# Designing a minibinder against a TlpA family disulfide reductase

The target is a TlpA family protein disulfide reductase from Thalassolituus sp., possibly a single domain: MKRLILLCLILLTPHTQAEEFTLLNGGSLAFAPEHPGQPTVLIFWASWCGYCMKEIPHLKEAQARYPGLRWLGVNVNKVAEDGNRTVTERGITWPSIADPDLTLTDRFGIRGTPGLIVLASDGETLFRGRRTNTAFHQALQDASQ

The starting binder has 63 residues: QPFDFFNQQDPSFNPDGDPEEIFEFQYQYFFGRRRRGEMTPQDEENYRRFLEYMREQYGLEPQ

A model of the two together, with the target as the first chain:
């Protein structure tokens, strides 16, 4: 007689595995929303995004204040060269995933740029918005505890 | 859930945004979904309405 115990073990193994993404400057990053011991700040942006450019100085200040968080861009430019030029010209200090097909952007429900998400280390969304407002800064403080 | 540009309750709705930036993002959004095989019949209809709106209101068209 065959036992059905194996069915229960399958239900006990839900685990989000990291997926490989190309970085904007070349190279790769294994990314998942969960990152044990380190909360994440996701910044969805493009070189053609005027509001993104206005937020960059504020995001750099926030990064300097909370350097222990995982600061990660998601760049939606079709051509990586345009994104990389903006990184240089604007002095962007965080690495960016290249997301020209909006695969990661769509998964996070971002329907326009800028998009800002703060994730707890277990992948729970602590903040979602478009501006470095008071709620964004509160989420950075909460994540840093 | 299908994206609808004309739904004012959608969190991505941005009536004060730059039309060219909106067009660039939305075009890439639908292009990406089509490449991934994720376009639904409702997505195709929403895309068609979006293109018609942007052309009529701003003279913007896919390249």
């Amino acid at each position: 007689m065959k036992r059905l115990i194996l069915l229960c073990l399958i239900l006990l193994t839900p685990h989000t595995q990291a997926e490989e993404f190309t970085l904007l400057n070349g190279g790769s990053l294994a990314f998942a929303p969960e990152h044990p011991g380190q909360p994440t700040v996701l910044i969805f942006w493009a070189s053609w995004c005027g509001y993104c450019m206005k937020e960059i100085p504020h995001l750099k200040e926030a990064q300097a204040r909370y350097p222990g968080l995982r600061w990660l861009g998601v760049n939606v430019n079709k051509v990586a060269e345009d994104g990389n030029r903006t990184v240089t010209e604007r002095g962007i200090t965080w690495p960016s995933i290249a997301d020209p097909d909006l695969t990661l952007t769509d998964r996070f429900g971002i329907r326009g740029t800028p998009g800002l998400i703060v994730l707890a280390s277990d992948g729970e969304t602590l903040f979602r918005g478009r501006r470095t407002n008071t709620a964004f800064h509160q989420a950075l403080q909460d994540a840093s505890q | 859930q299908p994206f609808d540009f004309f739904n004012q309750q959608d969190p991505s709705f941005n009536p004060d945004g730059d039309p060219e930036e909106i067009f660039e993002f939305q075009y890439q959004y639908f292009f990406g979904r089509r490449r991934r095989g994720e376009m639904t019949p409702q997505d195709e209809e929403n895309y068609r309405r979006f293109l018609e709106y942007m052309r009529e209101q701003y003279g913007l068209e896919p390249q």

The site combines the target's exposed Trp48, a stretch from Pro100 to Asp106 containing both Leu102 and acidic side chains, and a loop around Arg111, with Arg130 nearby. The binder meets it with its first helix and N-terminal loop. All structures and binding effects here are computed, not measured. Each mutant is compared with the parent sequence, meaning the best design up to that point.

## The N-terminal loop and the helix beside it

The mutant F3D, E21F, R33Y is predicted to destabilize the complex greatly. In the parent sequence, Phe3 rests against target Arg111, Glu21 lies on target Trp48 and Cys49 while hydrogen-bonding to the Gly50 backbone, and Arg33 pairs with target Asp106. The mutant has no reliable docking model, so blame cannot be assigned.

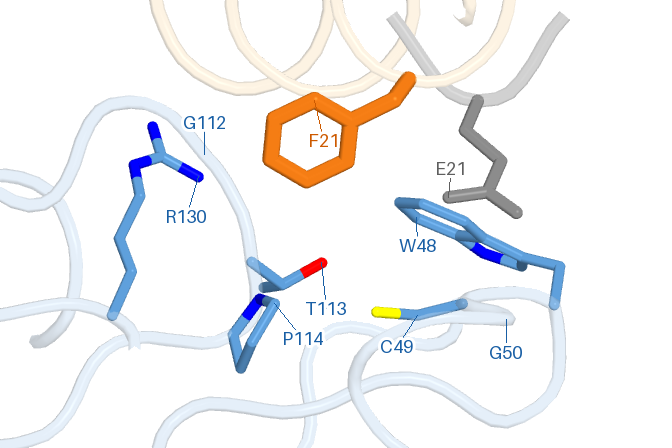
E21F overlaid on the earlier pose near target Trp48, Cys49 and Gly50, with the old side chain gray, the new one orange and target residues blue. Only one of the repeated predictions is pictured each time, with dashes for its possible hydrogen bonds; the text follows the consensus of the predictions, so the two can differ.

S12F, E24K and Q57K together come out far ahead in the prediction and become the parent sequence. Ser12 reached only target Arg111, whereas Phe12 spreads over Ile110 to Gly112, Gly115 and Arg128 to Arg130, and its backbone hydrogen-bonds to Arg130. Glycines and arginine stems offer good surface for a flat ring. That makes Phe12 the likeliest contributor, though it is not tested alone. Lys24 still leans on target Trp48, and position 57 makes no lasting contact.

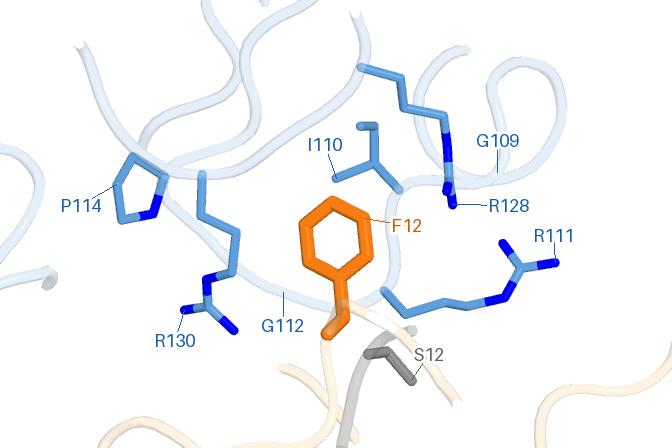
S12F beside target Ile110, Arg111, Gly112, Arg128 and Arg130.

Adding N14D and F31L is predicted to be beneficial, and both are kept. Asn14 only grazed target Arg130, while the similarly sized but negative Asp14 forms a salt bridge with it. Position 31 stays off the interface, although an indirect contribution is possible.

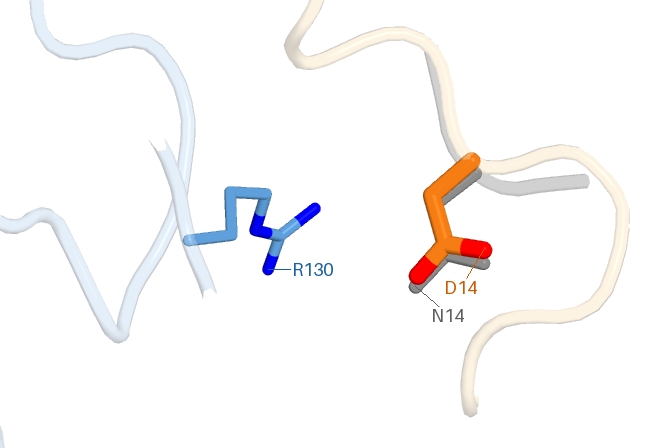
N14D next to target Arg130.

## The helix face between Trp48 and Asp106

E21V is expected to hurt. Valine still touches target Trp48 but gives up Cys49 and the hydrogen bond to Gly50, presumably because it is short and has no polar tip. Binder Arg35 also ends up near the like-charged target Lys78.

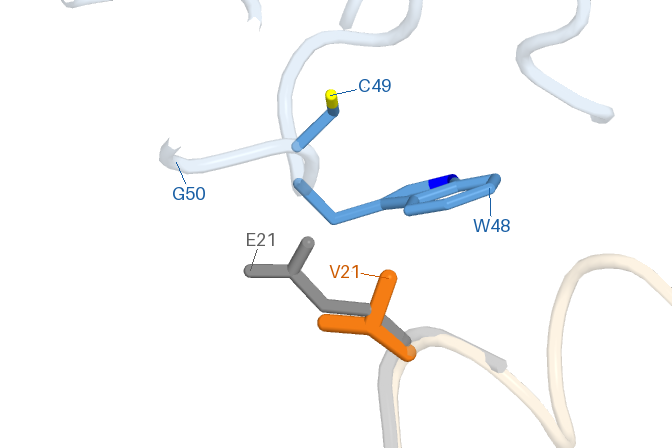
E21V with target Trp48, Cys49 and Gly50.

Q26V is predicted to stabilize the complex and joins the parent sequence. Gln26 hydrogen-bonded to the backbone of target Arg111, and valine makes no steady contact at all. However, the binder's Tyr29 and Gln1 backbone now both hydrogen-bond to Arg111. The smaller residue may let that arginine settle among better partners, so a lost hydrogen bond need not be a net loss.

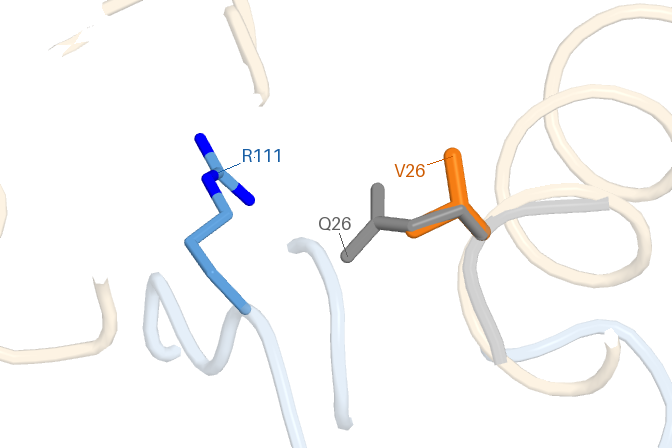
Q26V near target Arg111.

The combination K24E, F25L, R36Y is far inferior by the score, with no dependable pose. In the parent sequence, Lys24 touches target Trp48, and Phe25 nestles among Trp48, Leu102, Thr105 and Arg111 to Thr113. Arg36 contacts target Thr103, hydrogen-bonds to the Asp101 backbone and pairs with Asp106. Leucine may underfill the central hollow, and tyrosine cannot supply the charge.

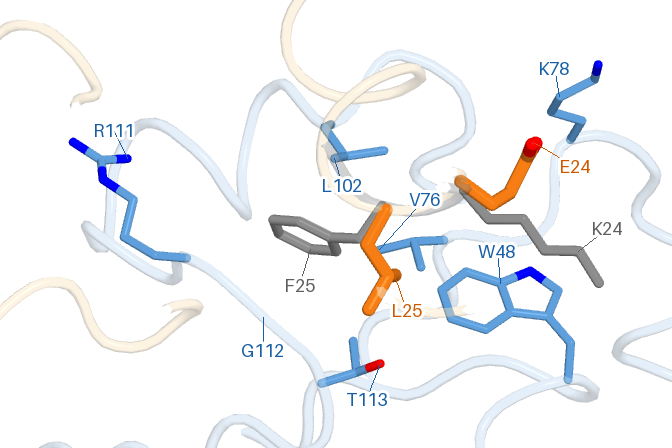
F25L and K24E overlaid on the earlier pose, near target Trp48, Leu102 and Arg111.

## The charged edges

D14Y comes out behind in the prediction. Tyrosine trades the salt bridge to target Arg130 for packing against Arg130 and Tyr51. Binder Phe25 gains target Ile110, but Phe12 loses Gly112 and Gly115, and Tyr29 loses its hydrogen bond to Arg111. Together with the earlier asparagine, this suggests that a small acid suits position 14 better than added bulk.

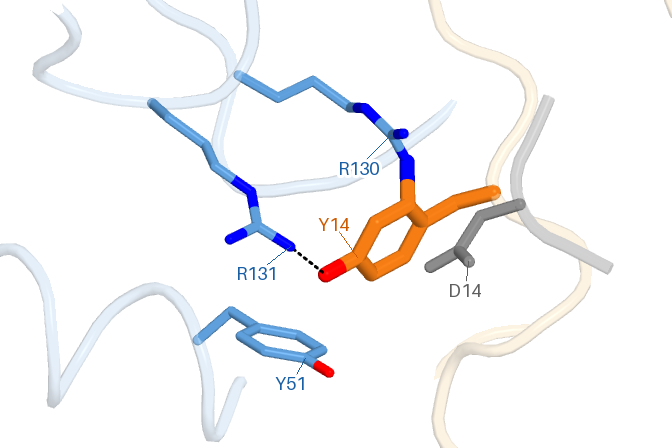
D14Y with target Tyr51, Arg130 and Arg131.

F3Y, K24V and R36N are predicted to be strongly deleterious as a set, and the model cannot place the binder with confidence. They alter the ring on target Arg111, shorten the side chain on Trp48 and remove a salt bridge to Asp106. Asparagine probably lacks the reach for Arg36's other contacts too.

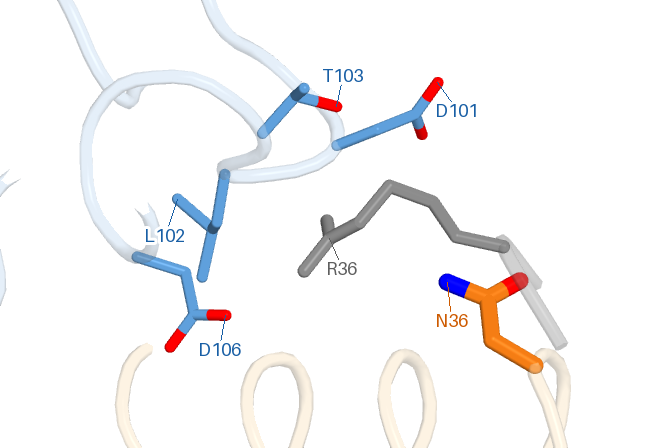
R36N with target Asp101, Leu102, Thr103 and Asp106.

The pair R35W, E38R is inferior by the score. Arg35 formed a salt bridge with target Asp101, which tryptophan merely brushes. Replacing Glu38 removes a negative charge near target Asp106, but Arg38 finds no stable partner. Any relief from repulsion seems too small to pay for the lost ion pair.

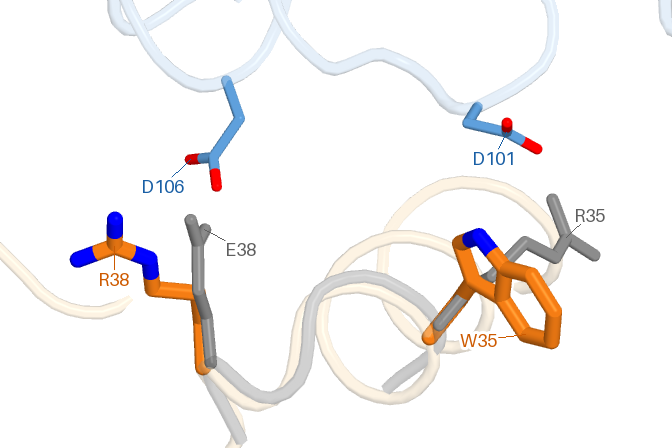
R35W and E38R with target Asp101 and Asp106.

## Around Arg111 and across the groove

P2Y is predicted to destabilize the complex. Pro2 hardly touches target Arg111, and tyrosine makes no lasting contact, but its neighbors suffer: binder Gln1 and Phe3 both let go of Arg111, and Phe12 loses target Gly112. Phe25 picks up target Ile110, while Arg35 approaches target Lys78. Proline's rigid backbone may be what holds the N-terminus in place.

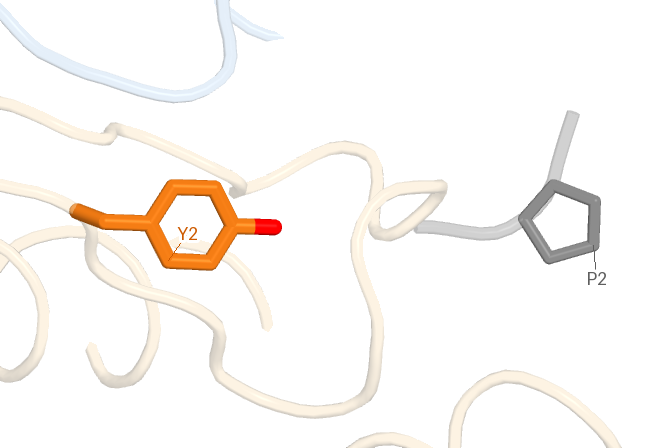
P2Y, with the old binder overlaid on the new pose and no target residue close enough to draw.

F12Y with E21P and R36D is expected to hurt badly, and no credible pose emerges. The mutations add a hydroxyl to the ring lying along target Ile110 to Gly112, put proline in the helix where Glu21 bonded to target Gly50, and point an acid at target Asp106. Any of these could contribute.

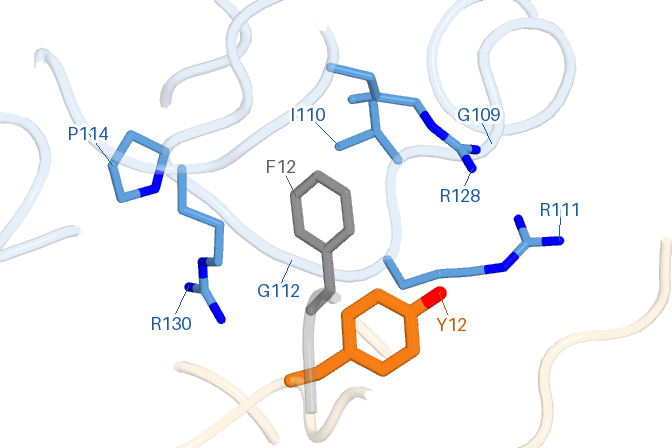
F12Y overlaid on the earlier pose, near target Ile110, Arg111, Gly112 and Arg130.

The mutant P2L, D10E, Q28E falls far behind in the prediction, again without a trustworthy pose. Pro2 and Asp10 only skim target Arg111. Gln28 does more, packing against target Leu102 and hydrogen-bonding to the backbones of Val76 and Pro100. Glutamate has the same shape but cannot donate to backbone carbonyls, which may matter alongside the missing proline.

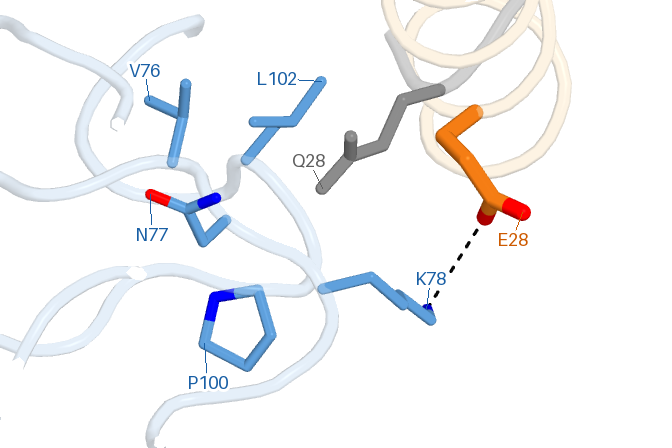
Q28E with target Val76, Lys78, Pro100 and Leu102.

Combining P2R, F3R and E38Q is predicted to be highly deleterious. Neither arginine engages the target, so Phe3's packing on target Arg111 disappears. So do the hydrogen bonds from binder Gln1 and Tyr29 to Arg111, and Phe12's contact with target Gly115. Gln38 removes the like charge beside target Asp106 but scarcely touches it. Positive charges near Arg111 plausibly push the tail away.

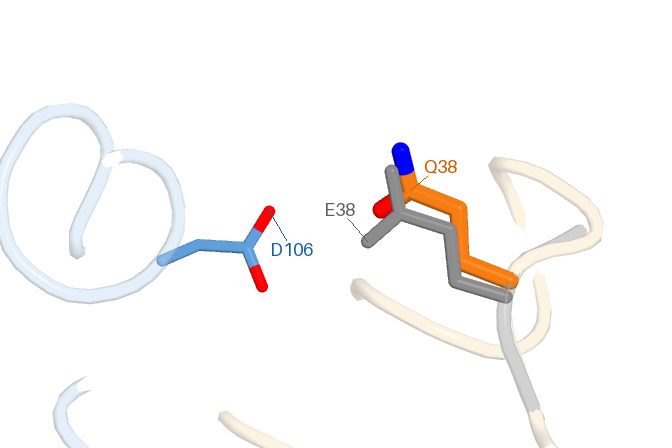
E38Q near target Asp106, with the old binder overlaid on the new pose.

F3Q, F25Y and G32K are predicted to destabilize the complex severely, leaving the binding mode unresolved. Glutamine removes the ring from target Arg111. Tyr25 brings a hydroxyl into the hollow by target Trp48 and Leu102, where it may find neither room nor a partner. Lysine adds bulk where Gly32 just met target Asp101.

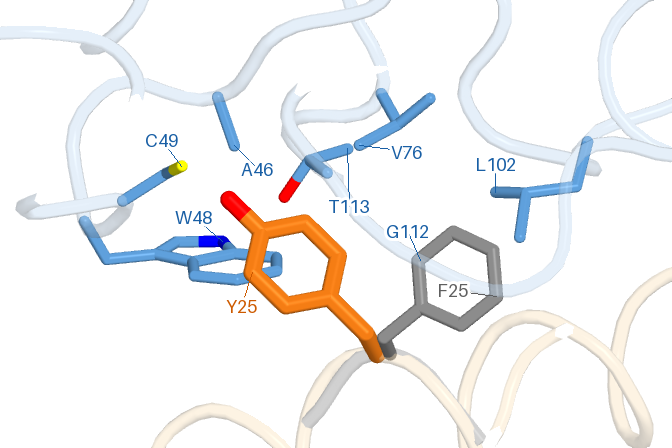
F25Y overlaid on the earlier pose, near target Trp48, Val76, Leu102 and Thr113.

The set F12Y, D14K, E38R is expected to hurt considerably and yields no convincing pose. Lys14 replaces the salt-bridge partner of target Arg130 with a like charge, a reasonable suspect. The hydroxyl at position 12 and the charge reversal near target Asp106 cannot be judged separately.

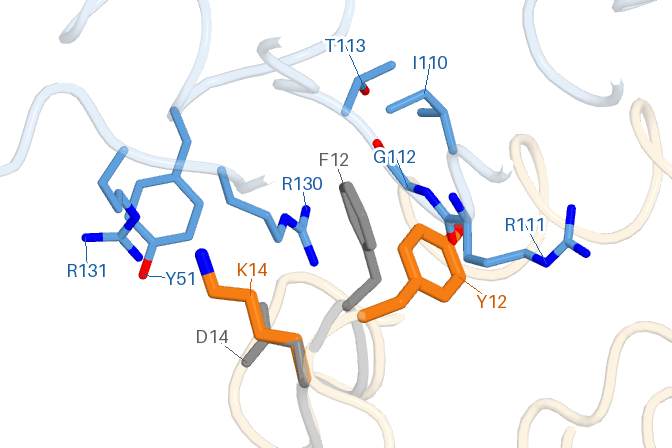
F12Y and D14K overlaid on the earlier pose, near target Tyr51, Arg111 and Arg130.

Q28R plus E38Y comes out far behind in the prediction. Arg28 keeps glutamine's contacts with target Val76, Pro100 and Leu102 and adds Lys78, another positive residue, while Tyr38 only grazes target Asp106. The binder shifts: Asp14 gains bonds to target Gly50 and Tyr51, but Phe3 leaves Arg111 and Phe12 loses Ile110 and Gly115. The longer side chain at 28 may be displacing the loop from its seat.

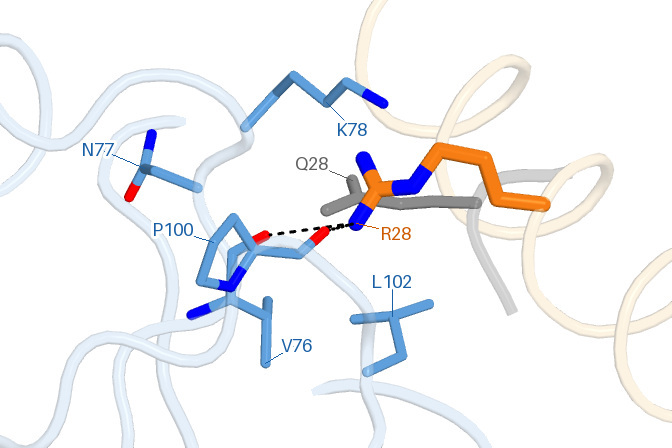
Q28R with target Val76, Lys78, Pro100 and Leu102.

## The interface as a whole

The best design carries S12F, N14D, E24K, Q26V, F31L and Q57K. It is far superior to the start by the score, with a confidently modelled interface: QPFDFFNQQDPFFDPDGDPEEIFKFVYQYFLGRRRRGEMTPQDEENYRRFLEYMREKYGLEPQ

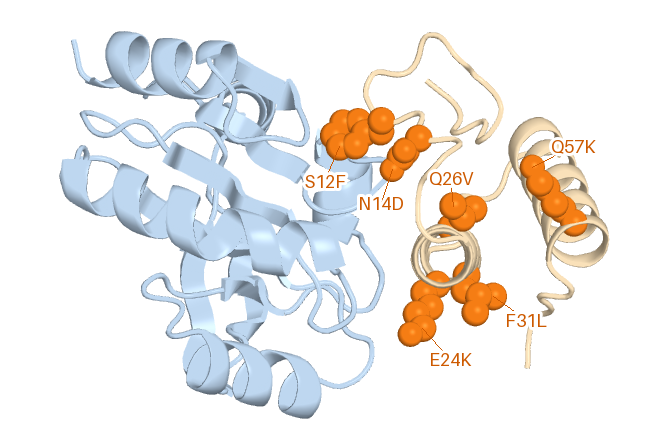
The final complex, with the target pale blue, the binder pale orange and the side chains that differ from the start as orange spheres.

The predictions favor phenylalanines at binder positions 25 and 12, one between target Trp48 and Leu102 and the other between the Arg111 loop and Arg130. Around target Arg111, they favor Phe3 and Tyr29, supported by proline at 2 and valine rather than glutamine at 26.

Charges should complement the target: Asp14 for Arg130, Arg35 for Asp101, and Arg33 and Arg36 for Asp106. Glu21 and Gln28 provide the reach and polar tips to bond with the target's backbone.

The clearest things to avoid, each predicted to hurt alone, are tyrosine at 2 or 14 and valine at 21. Like charges facing target Arg111, Arg130 or Asp106, and replacements for the phenylalanines, also look risky, though that evidence comes from combined mutations. Glu38 remains beside target Asp106, but no mutant that replaces it comes out ahead in the prediction, and it is never changed alone.